# A nanobody against a four-helix bundle copper-binding protein

A proline sat inside a helix at the binding site, offering a small nonpolar surface among glutamates, aspartates and arginines. It belonged to the target, a four-helix bundle copper-binding protein, and the binder was a nanobody. All structures and binding effects described here were predicted by computation, and none was measured in an experiment.

Target sequence: MALQQLEHADDHMQECIDNCLEAAQVCEWCADACAGEGEDMARCIRLCRDVADIASLHARFMARNSGYHQELGELCADLCEECAEECEQHDHEHCQACAEVLPKCAESCREMASS

Starting nanobody: EVQLVESGGGVVQPGGSLRLSCAASGFTFSSSRMYWYRQAAGIERELIASISSSGVTRYVDSVKGRFTISRDNSENTMYLQMNSLRAEDTGLYYCTASPRSGDSGFYPRRKRYWGQGTLVTVSS

Computed backbone of the complex, before any changes:
């Protein structure tokens, strides 16, 4: 289902919102799944939890056109890239899903931050 | 000092091929995801391909099957092999990366850098 179109959001902002919501969902799944898979998953868990929080918040800021959404987007992009690089190192299905989703989110966040 | 320098652009006929290079310095290339963007006149630049530090590639649909991104970590160089070029591929091609900037701790910050671009013109 497509998200509700916002009056102030152009296609780029709507895409970024969608990417951030997807990132939050996949990272919540990944963090939970990793908890049962051993101590070598600790960094992945912490990064995924942080991404889920900041991407959710970034989507909310964009949805209400908060004047701070650009600064938050820069942080979100950084975290998404770190998390993607960490998750790529692990063979688990949930980690590979993060590795696919998060670079797309990071790039849309950086584009929104620079616009 | 981080530098990204594109090369290999030029004028080519439709159906032709070009190979772009992006020489990187000033950061740890082997641990960085690398990207190609292009910008046609009058439009916003668009991401067209990326390659992770371990070599996993992603492409947008309009170039999938025609373009191949690759990297050579021993040369700190990324490449874009462009085949079956079309007029709509004309534009300025940039490489970019967001390497970690400073503290290597658990939560490093990053900074995005762009090259100057290399011009690709596809015309008959």
């Amino acid at each position: 289902m497509a998200l509700q179109q916002l009056e102030h959001a152009d296609d780029h902002m709507q895409e970024c919102i969608d990417n951030c919501l997807e990132a939050a969902q996949v990272c919540e799944w990944c963090a939970d799944a990793c908890a049962g898979e051993g101590e070598d998953m600790a960094r992945c868990i912490r990064l995924c939890r942080d991404v889920a929080d900041i991407a959710s918040l970034h989507a909310r800021f964009m949805a209400r056109n908060s004047g701070y959404h650009q600064e938050l987007g820069e942080l979100c992009a950084d975290l998404c890239e770190e998390c993607a690089e960490e998750c790529e190192q692990h063979d688990h299905e949930h980690c590979q899903a993060c590795a696919e989703v998060l670079p797309k989110c990071a790039e849309s966040c950086r584009e929104m931050a620079s616009s | 000092e981080v530098q990204l320098v594109e090369s290999g652009g030029g004028v080519v006929q439709p159906g032709g091929s070009l190979r772009l290079s992006c020489a990187a310095s000033g950061f740890t290339f082997s641990s960085s995801r690398m990207y190609w963007y292009r910008q046609a006149a009058g439009i916003e630049r668009e991401l067209i391909a990326s390659i992770s530090s371990s070599g996993v590639t992603r492409y947008v649909d309009s170039v999938k099957g025609r373009f191949t991104i690759s990297r050579d970590n021993s040369e700190n160089t990324m490449y874009l092999q462009m085949n079956s070029l079309r007029a709509e591929d004309t534009g300025l091609y940039y490489c970019t990366a967001s390497p970690r900037s400073g503290d290597s701790g658990f939560y490093p910050r990053r900074k995005r850098y762009w090259g100057q671009g290399t011009l690709v013109t596809v015309s008959s």

Numbering ran sequentially along each chain, without an antibody scheme, which made the proline the target's Pro103. Both chains had an Arg110. Each step applied one or more edits to the best design so far and was compared with it.

## The surface around Pro103 and the CDR3 contacts

Step 1, R33F/R58N/F106D, ranked better than the start. In CDR1, Arg33 had formed a salt bridge with the target's Glu85 and rested on Pro103, whereas Phe33 lay across the target's Glu81, Ala84, Glu85 and Pro103. In CDR2, Arg58 had only grazed the target, while Asn58 settled against its Lys104 and Glu107. In CDR3, Phe106 had leaned on the target's Arg43, Arg46 and Leu47. Asp106 stayed against Arg43, added a backbone hydrogen bond to it and formed a salt bridge with Arg46.

An aromatic ring plausibly suited the proline and the glutamates' carbon stems, and an acid suited the arginines. The pose also shifted, however, and no single edit could take the credit. All three were carried forward.

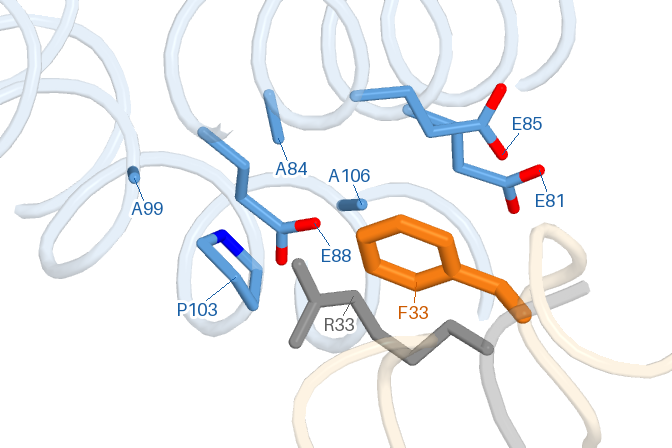
R33F near the target's Glu81, Ala84, Glu85 and Pro103, with the old side chain gray, the new one orange and target residues blue. These views use one predicted model apiece and draw its polar contacts as dashes; the text counts only contacts that most of the models share.

Step 2, S32N/Y35V/R110Y, came out far behind in the prediction and was dropped. The binder's Ser32 had only brushed the target's Glu85, while Tyr35 had hydrogen-bonded to the target's Glu81 and Arg110. The binder's own Arg110 had formed salt bridges with the target's Glu81, Glu82 and Glu85. The variant could not be placed reliably, so its contacts were unknown. Removing a positive charge from that acidic cluster was a plausible cause, though not an isolated one.

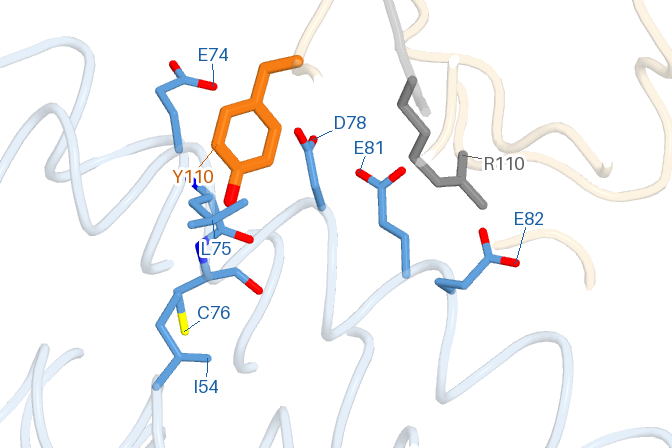
R110Y overlaid on the earlier pose, near the target's Asp78, Glu81 and Glu82.

With Y35I/S50N in step 3, predicted binding was improved. The binder's Ile35 gave up the tyrosine's hydrogen bonds but still lay against the target's Arg110. In CDR2, Ser50 had rested on the target's Glu107, while the longer Asn50 hydrogen-bonded to the backbone of Pro103. The binder's Asn58 gained a bond to that backbone too, although its Arg100 lost salt bridges to the target's Glu82 and Glu85. Amides are good donors to backbone carbonyls, which may have helped. Both edits were kept.

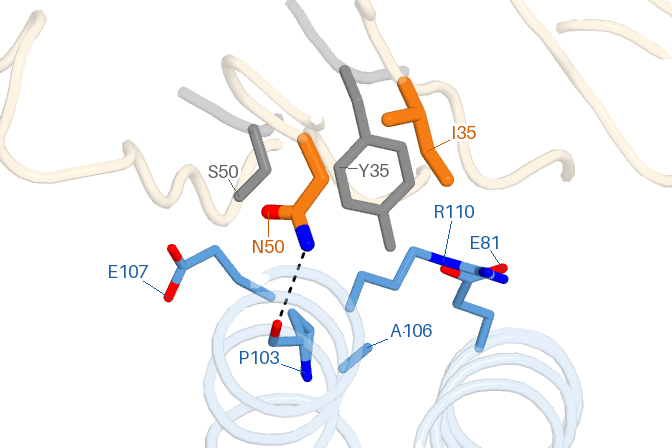
Y35I/S50N beside the target's Glu81, Pro103, Glu107 and Arg110.

Step 4, the reversal I35Y, ranked worse. The binder's Tyr35 recovered its hydrogen bonds to the target's Glu81 and Arg110. Meanwhile, the binder's Phe33 lost a backbone hydrogen bond to Glu85, and its framework Leu47 lost contact with the target's Arg110. The bulky ring may have unsettled its neighbours, so its own hydrogen bonds were a poor guide to the overall fit. Ile35 stayed.

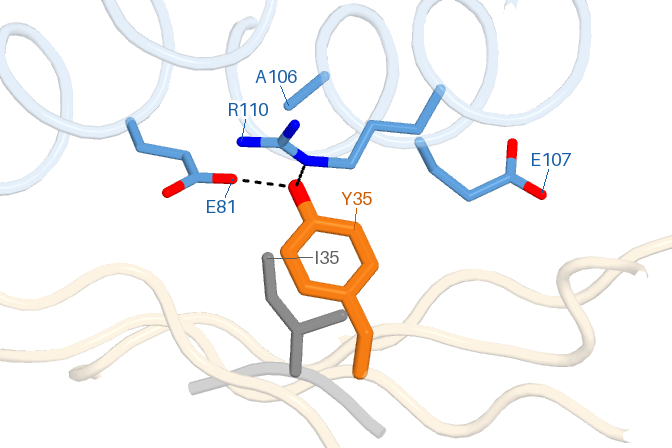
I35Y with the target's Glu81, Ala106, Glu107 and Arg110.

## CDR2, from Glu88 to Glu107 of the target

Step 5, S54R, was predicted to strengthen binding. The binder's Ser54 had lain against the target's Glu88 and hydrogen-bonded to it. Arg54 held Glu88 through packing and a backbone hydrogen bond, then reached further to hydrogen-bond with the target's Gln96 and form a salt bridge with Glu100. Elsewhere, the binder's Arg109 gained a salt bridge with the target's Asp78. A long, positive side chain apparently suited an acidic edge beyond serine's reach, and the edit was carried forward.

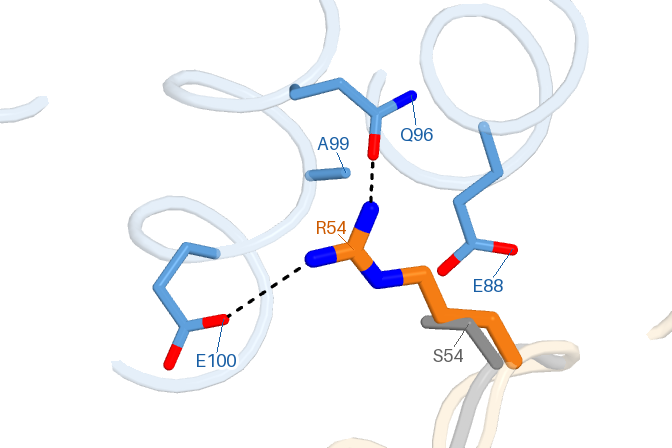
S54R among the target's Glu88, Gln96, Ala99 and Glu100.

In step 6, R54P ranked far worse, and Arg54 was retained. No dependable pose emerged. Proline could not reproduce the arginine's reach to the target's Gln96 and Glu100, but serine had managed without those contacts. The likelier problem was the backbone, since proline lacks an amide hydrogen and could have distorted the loop beside the target's Glu88.

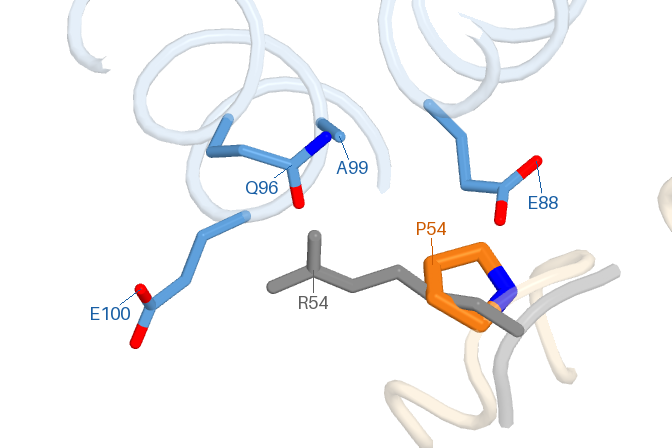
R54P with the target's Glu88, Gln96, Ala99 and Glu100.

Step 7, N58E, was predicted to weaken binding greatly and was set aside. The binder's Asn58 had hydrogen-bonded to the backbone of the target's Pro103 while lying against Lys104 and Glu107. The variant's placement was uncertain, but chemistry suggested a reason. A glutamate side chain cannot donate that bond, and its charge may have been repelled by Glu107 despite the nearby lysine.

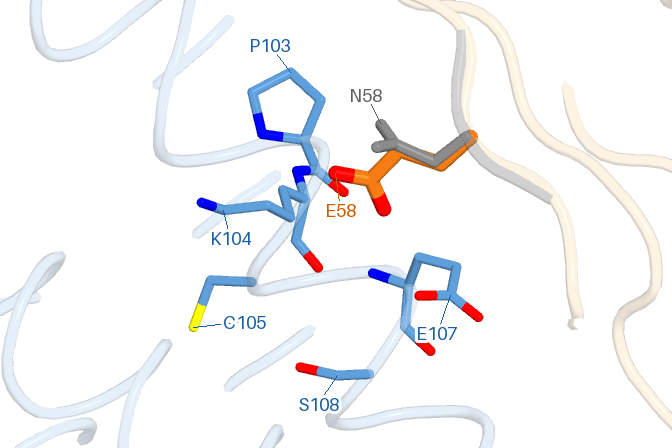
N58E overlaid on the earlier pose, beside the target's Pro103, Lys104 and Glu107.

## CDR3 and the target's Asp78

R109S, in step 8, came out far behind in the prediction, with no trustworthy pose. The binder's Arg109 had formed a salt bridge with the target's Asp78, which a short, neutral serine could not replace. That contact did not fully explain so large a drop, since the design from step 3 had ranked well without it. The positive charge may also have mattered more broadly on this acidic face. Arg109 remained.

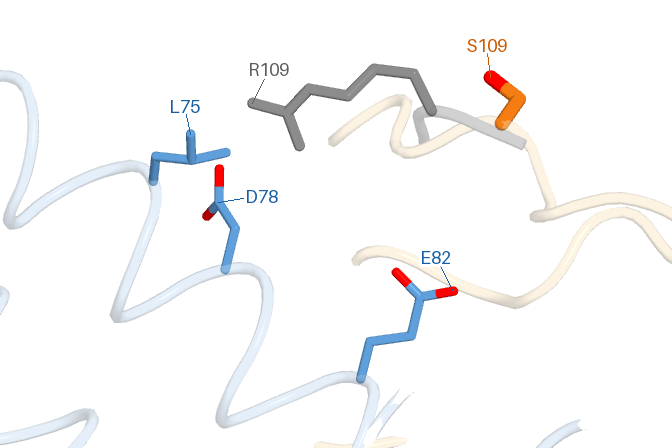
R109S near the target's Leu75, Asp78 and Glu82.

Step 9 made the edit R112Y, and predicted binding was sharply reduced. The binder's Arg112 had formed salt bridges with the target's Asp78 and Glu81, while lying close to the like charge of the target's Arg110. Tyrosine would have removed attraction and repulsion alike, and the attraction seemed to matter more. The variant found no reliable placement and was discarded.

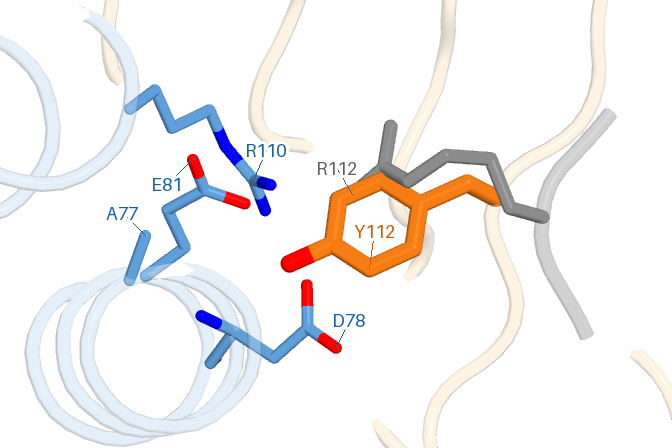
R112Y overlaid on the earlier pose, near the target's Asp78, Glu81 and Arg110.

## Across the three binding loops

Step 10, F33V/R54K/R110L, ranked far worse and was not kept. With no credible pose, only the old contacts offered clues. Valine had less surface than the binder's Phe33 to lay over the target's Pro103, and lysine kept the charge of Arg54 but not its branched hydrogen-bonding tip. Leucine could not maintain the salt bridges from the binder's Arg110 to the target's Glu82 and Glu85. That loss echoed step 2, but again other edits came with it.

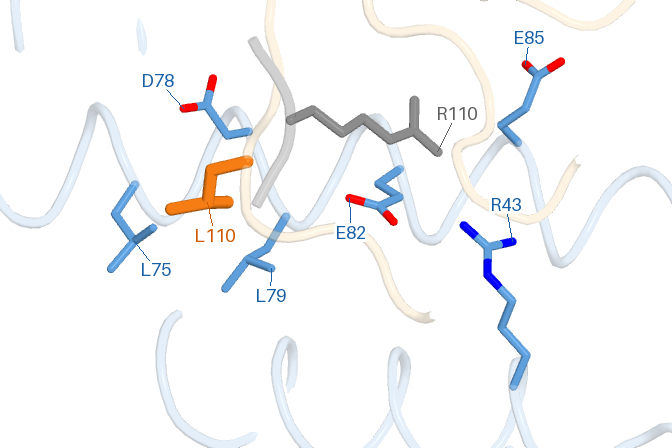
R110L among the target's Arg43, Asp78, Glu82 and Glu85.

In step 11, S53Y/R54K/Y107W was predicted to weaken binding severely and was dropped. The binder's Ser53 had hydrogen-bonded to the target's Glu88, and Arg54 had reached Gln96 and Glu100. Its Tyr107 had nestled against the target's Arg46, Leu47 and Asp50, hydrogen-bonding to the aspartate. Larger rings at 53 and 107 may have crowded these sites, but no clear pose was available to show it.

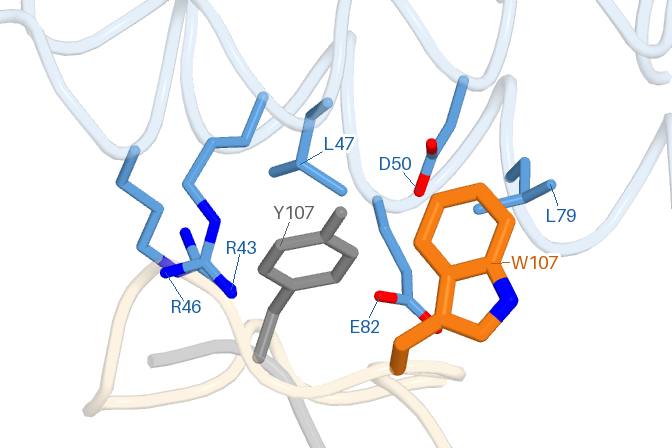
Y107W overlaid on the earlier pose, beside the target's Arg43, Arg46, Leu47 and Asp50.

Step 12, S31E/G105A/R109H, fell far behind in the prediction and was set aside, its pose unresolved. The binder's Ser31 had only skimmed the target's Glu85, and Gly105 had done likewise at Arg43 and Arg46. Mostly neutral histidine was probably a poor partner for the target's Asp78, in line with step 8, and the added glutamate may have brought repulsion.

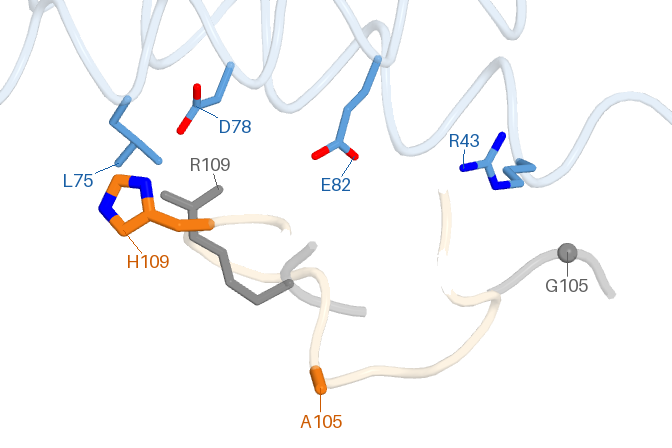
G105A/R109H overlaid on the earlier pose, with the target's Arg43, Leu75, Asp78 and Glu82.

After N50S/S101E in step 13, predicted binding was greatly reduced, and neither edit was kept. The binder's Asn50 had hydrogen-bonded to the backbone of the target's Pro103, whereas its Ser101 had no lasting partner. The variant could not be positioned with confidence. Because earlier designs had tolerated Ser50, the contacts alone did not explain the drop, and the extra negative charge may have contributed.

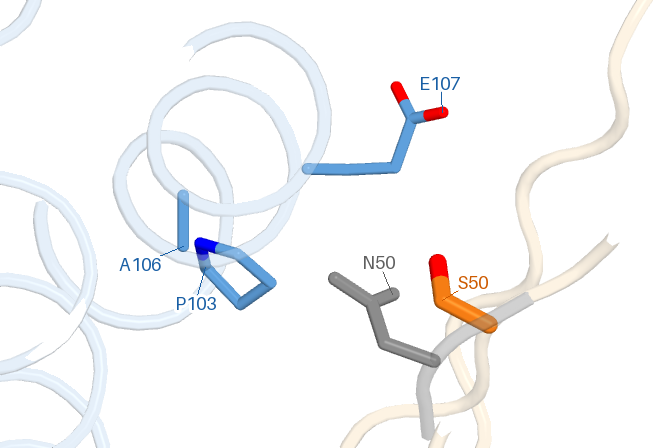
N50S beside the target's Pro103, Ala106 and Glu107.

Step 14, S52I/R100K/R109L, ranked far worse, gave no settled pose and was discarded. Isoleucine lacked the hydroxyl of the binder's Ser52, which had hydrogen-bonded to the target's Glu88, and leucine lacked the charge that had paired Arg109 with Asp78. Either loss could have mattered. R100K looked milder, since it preserved the charge of a residue lying against the target's Arg43.

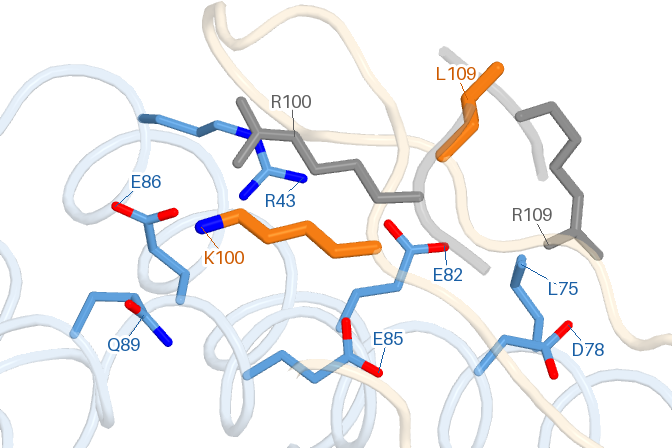
R100K/R109L overlaid on the earlier pose, near the target's Arg43, Asp78, Glu82 and Glu85.

S53Y/Y59H/R109M, in step 15, came out far behind in the prediction and was not carried forward. The binder's Ser53 had bonded to the target's Glu88, while Tyr59 had scarcely reached Glu107. Methionine offered much of Arg109's length without its charge, hinting that length alone did not satisfy the target's Asp78. The accompanying edits and an uncertain pose kept that reading tentative.

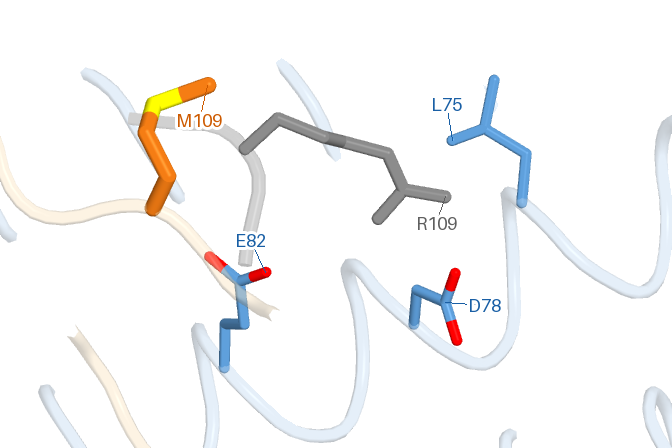
R109M overlaid on the earlier pose, beside the target's Leu75, Asp78 and Glu82.

Step 16, F33R/Y107F, ranked far worse. In place of the ring's broad packing, the binder's Arg33 formed salt bridges with the target's Glu81 and Glu88 and still touched Pro103. Its Phe107, lacking a hydroxyl, lost the hydrogen bond to the target's Asp50 but remained against Leu47. The pose shifted, taking the binder's Ile35 and Leu47 off the target's Arg110 and breaking the bond from Asn50 to Pro103. The new salt bridges apparently did not repay these losses, although neither edit was tested alone. Both were dropped.

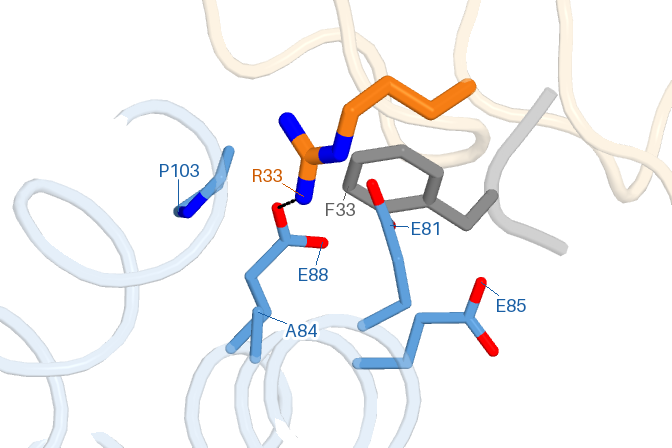
F33R near the target's Glu81, Glu85, Glu88 and Pro103.

## The whole interface

The overall best was the design from step 5, which carried R33F/Y35I/S50N/S54R/R58N/F106D and ranked far better than the start.

Final nanobody: EVQLVESGGGVVQPGGSLRLSCAASGFTFSSSFMIWYRQAAGIERELIANISSRGVTNYVDSVKGRFTISRDNSENTMYLQMNSLRAEDTGLYYCTASPRSGDSGDYPRRKRYWGQGTLVTVSS

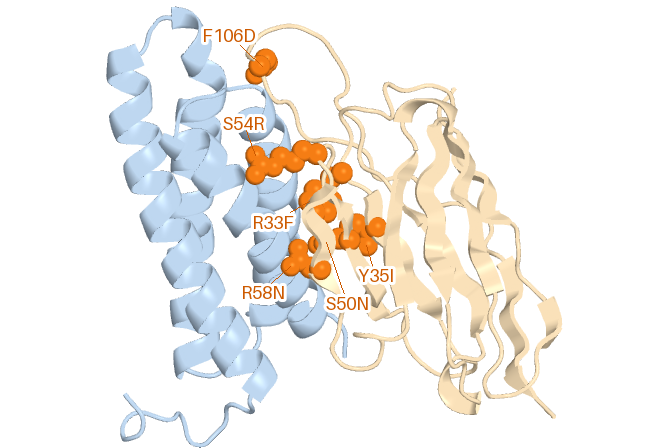
The whole final complex, with the target pale blue, the binder pale orange and the side chains that differ from the start as orange spheres.

The predictions favored a binder that matched the target's charges patch by patch. Arginines at binder positions 109, 110 and 112 faced the target's Asp78, Glu81, Glu82 and Glu85, with single edits supporting 109 and 112. The binder's Arg54 reached the target's Glu100, while small hydroxyl side chains at 52 and 53 met Glu88. At the target's Arg46 and Asp50, the favored binder offered Asp106 and Tyr107, though these were only tested in combinations.

Around the target's Pro103, the predictions favored an aromatic ring at binder position 33 and amide donors at 50 and 58, with isoleucine ahead of tyrosine at 35. They disfavored proline at 54, glutamate at 58 and neutral replacements for the CDR3 arginines facing the acidic stretch. New hydrogen bonds or salt bridges did not improve the ranking when they came at the expense of the fit around Pro103 and the target's Arg110.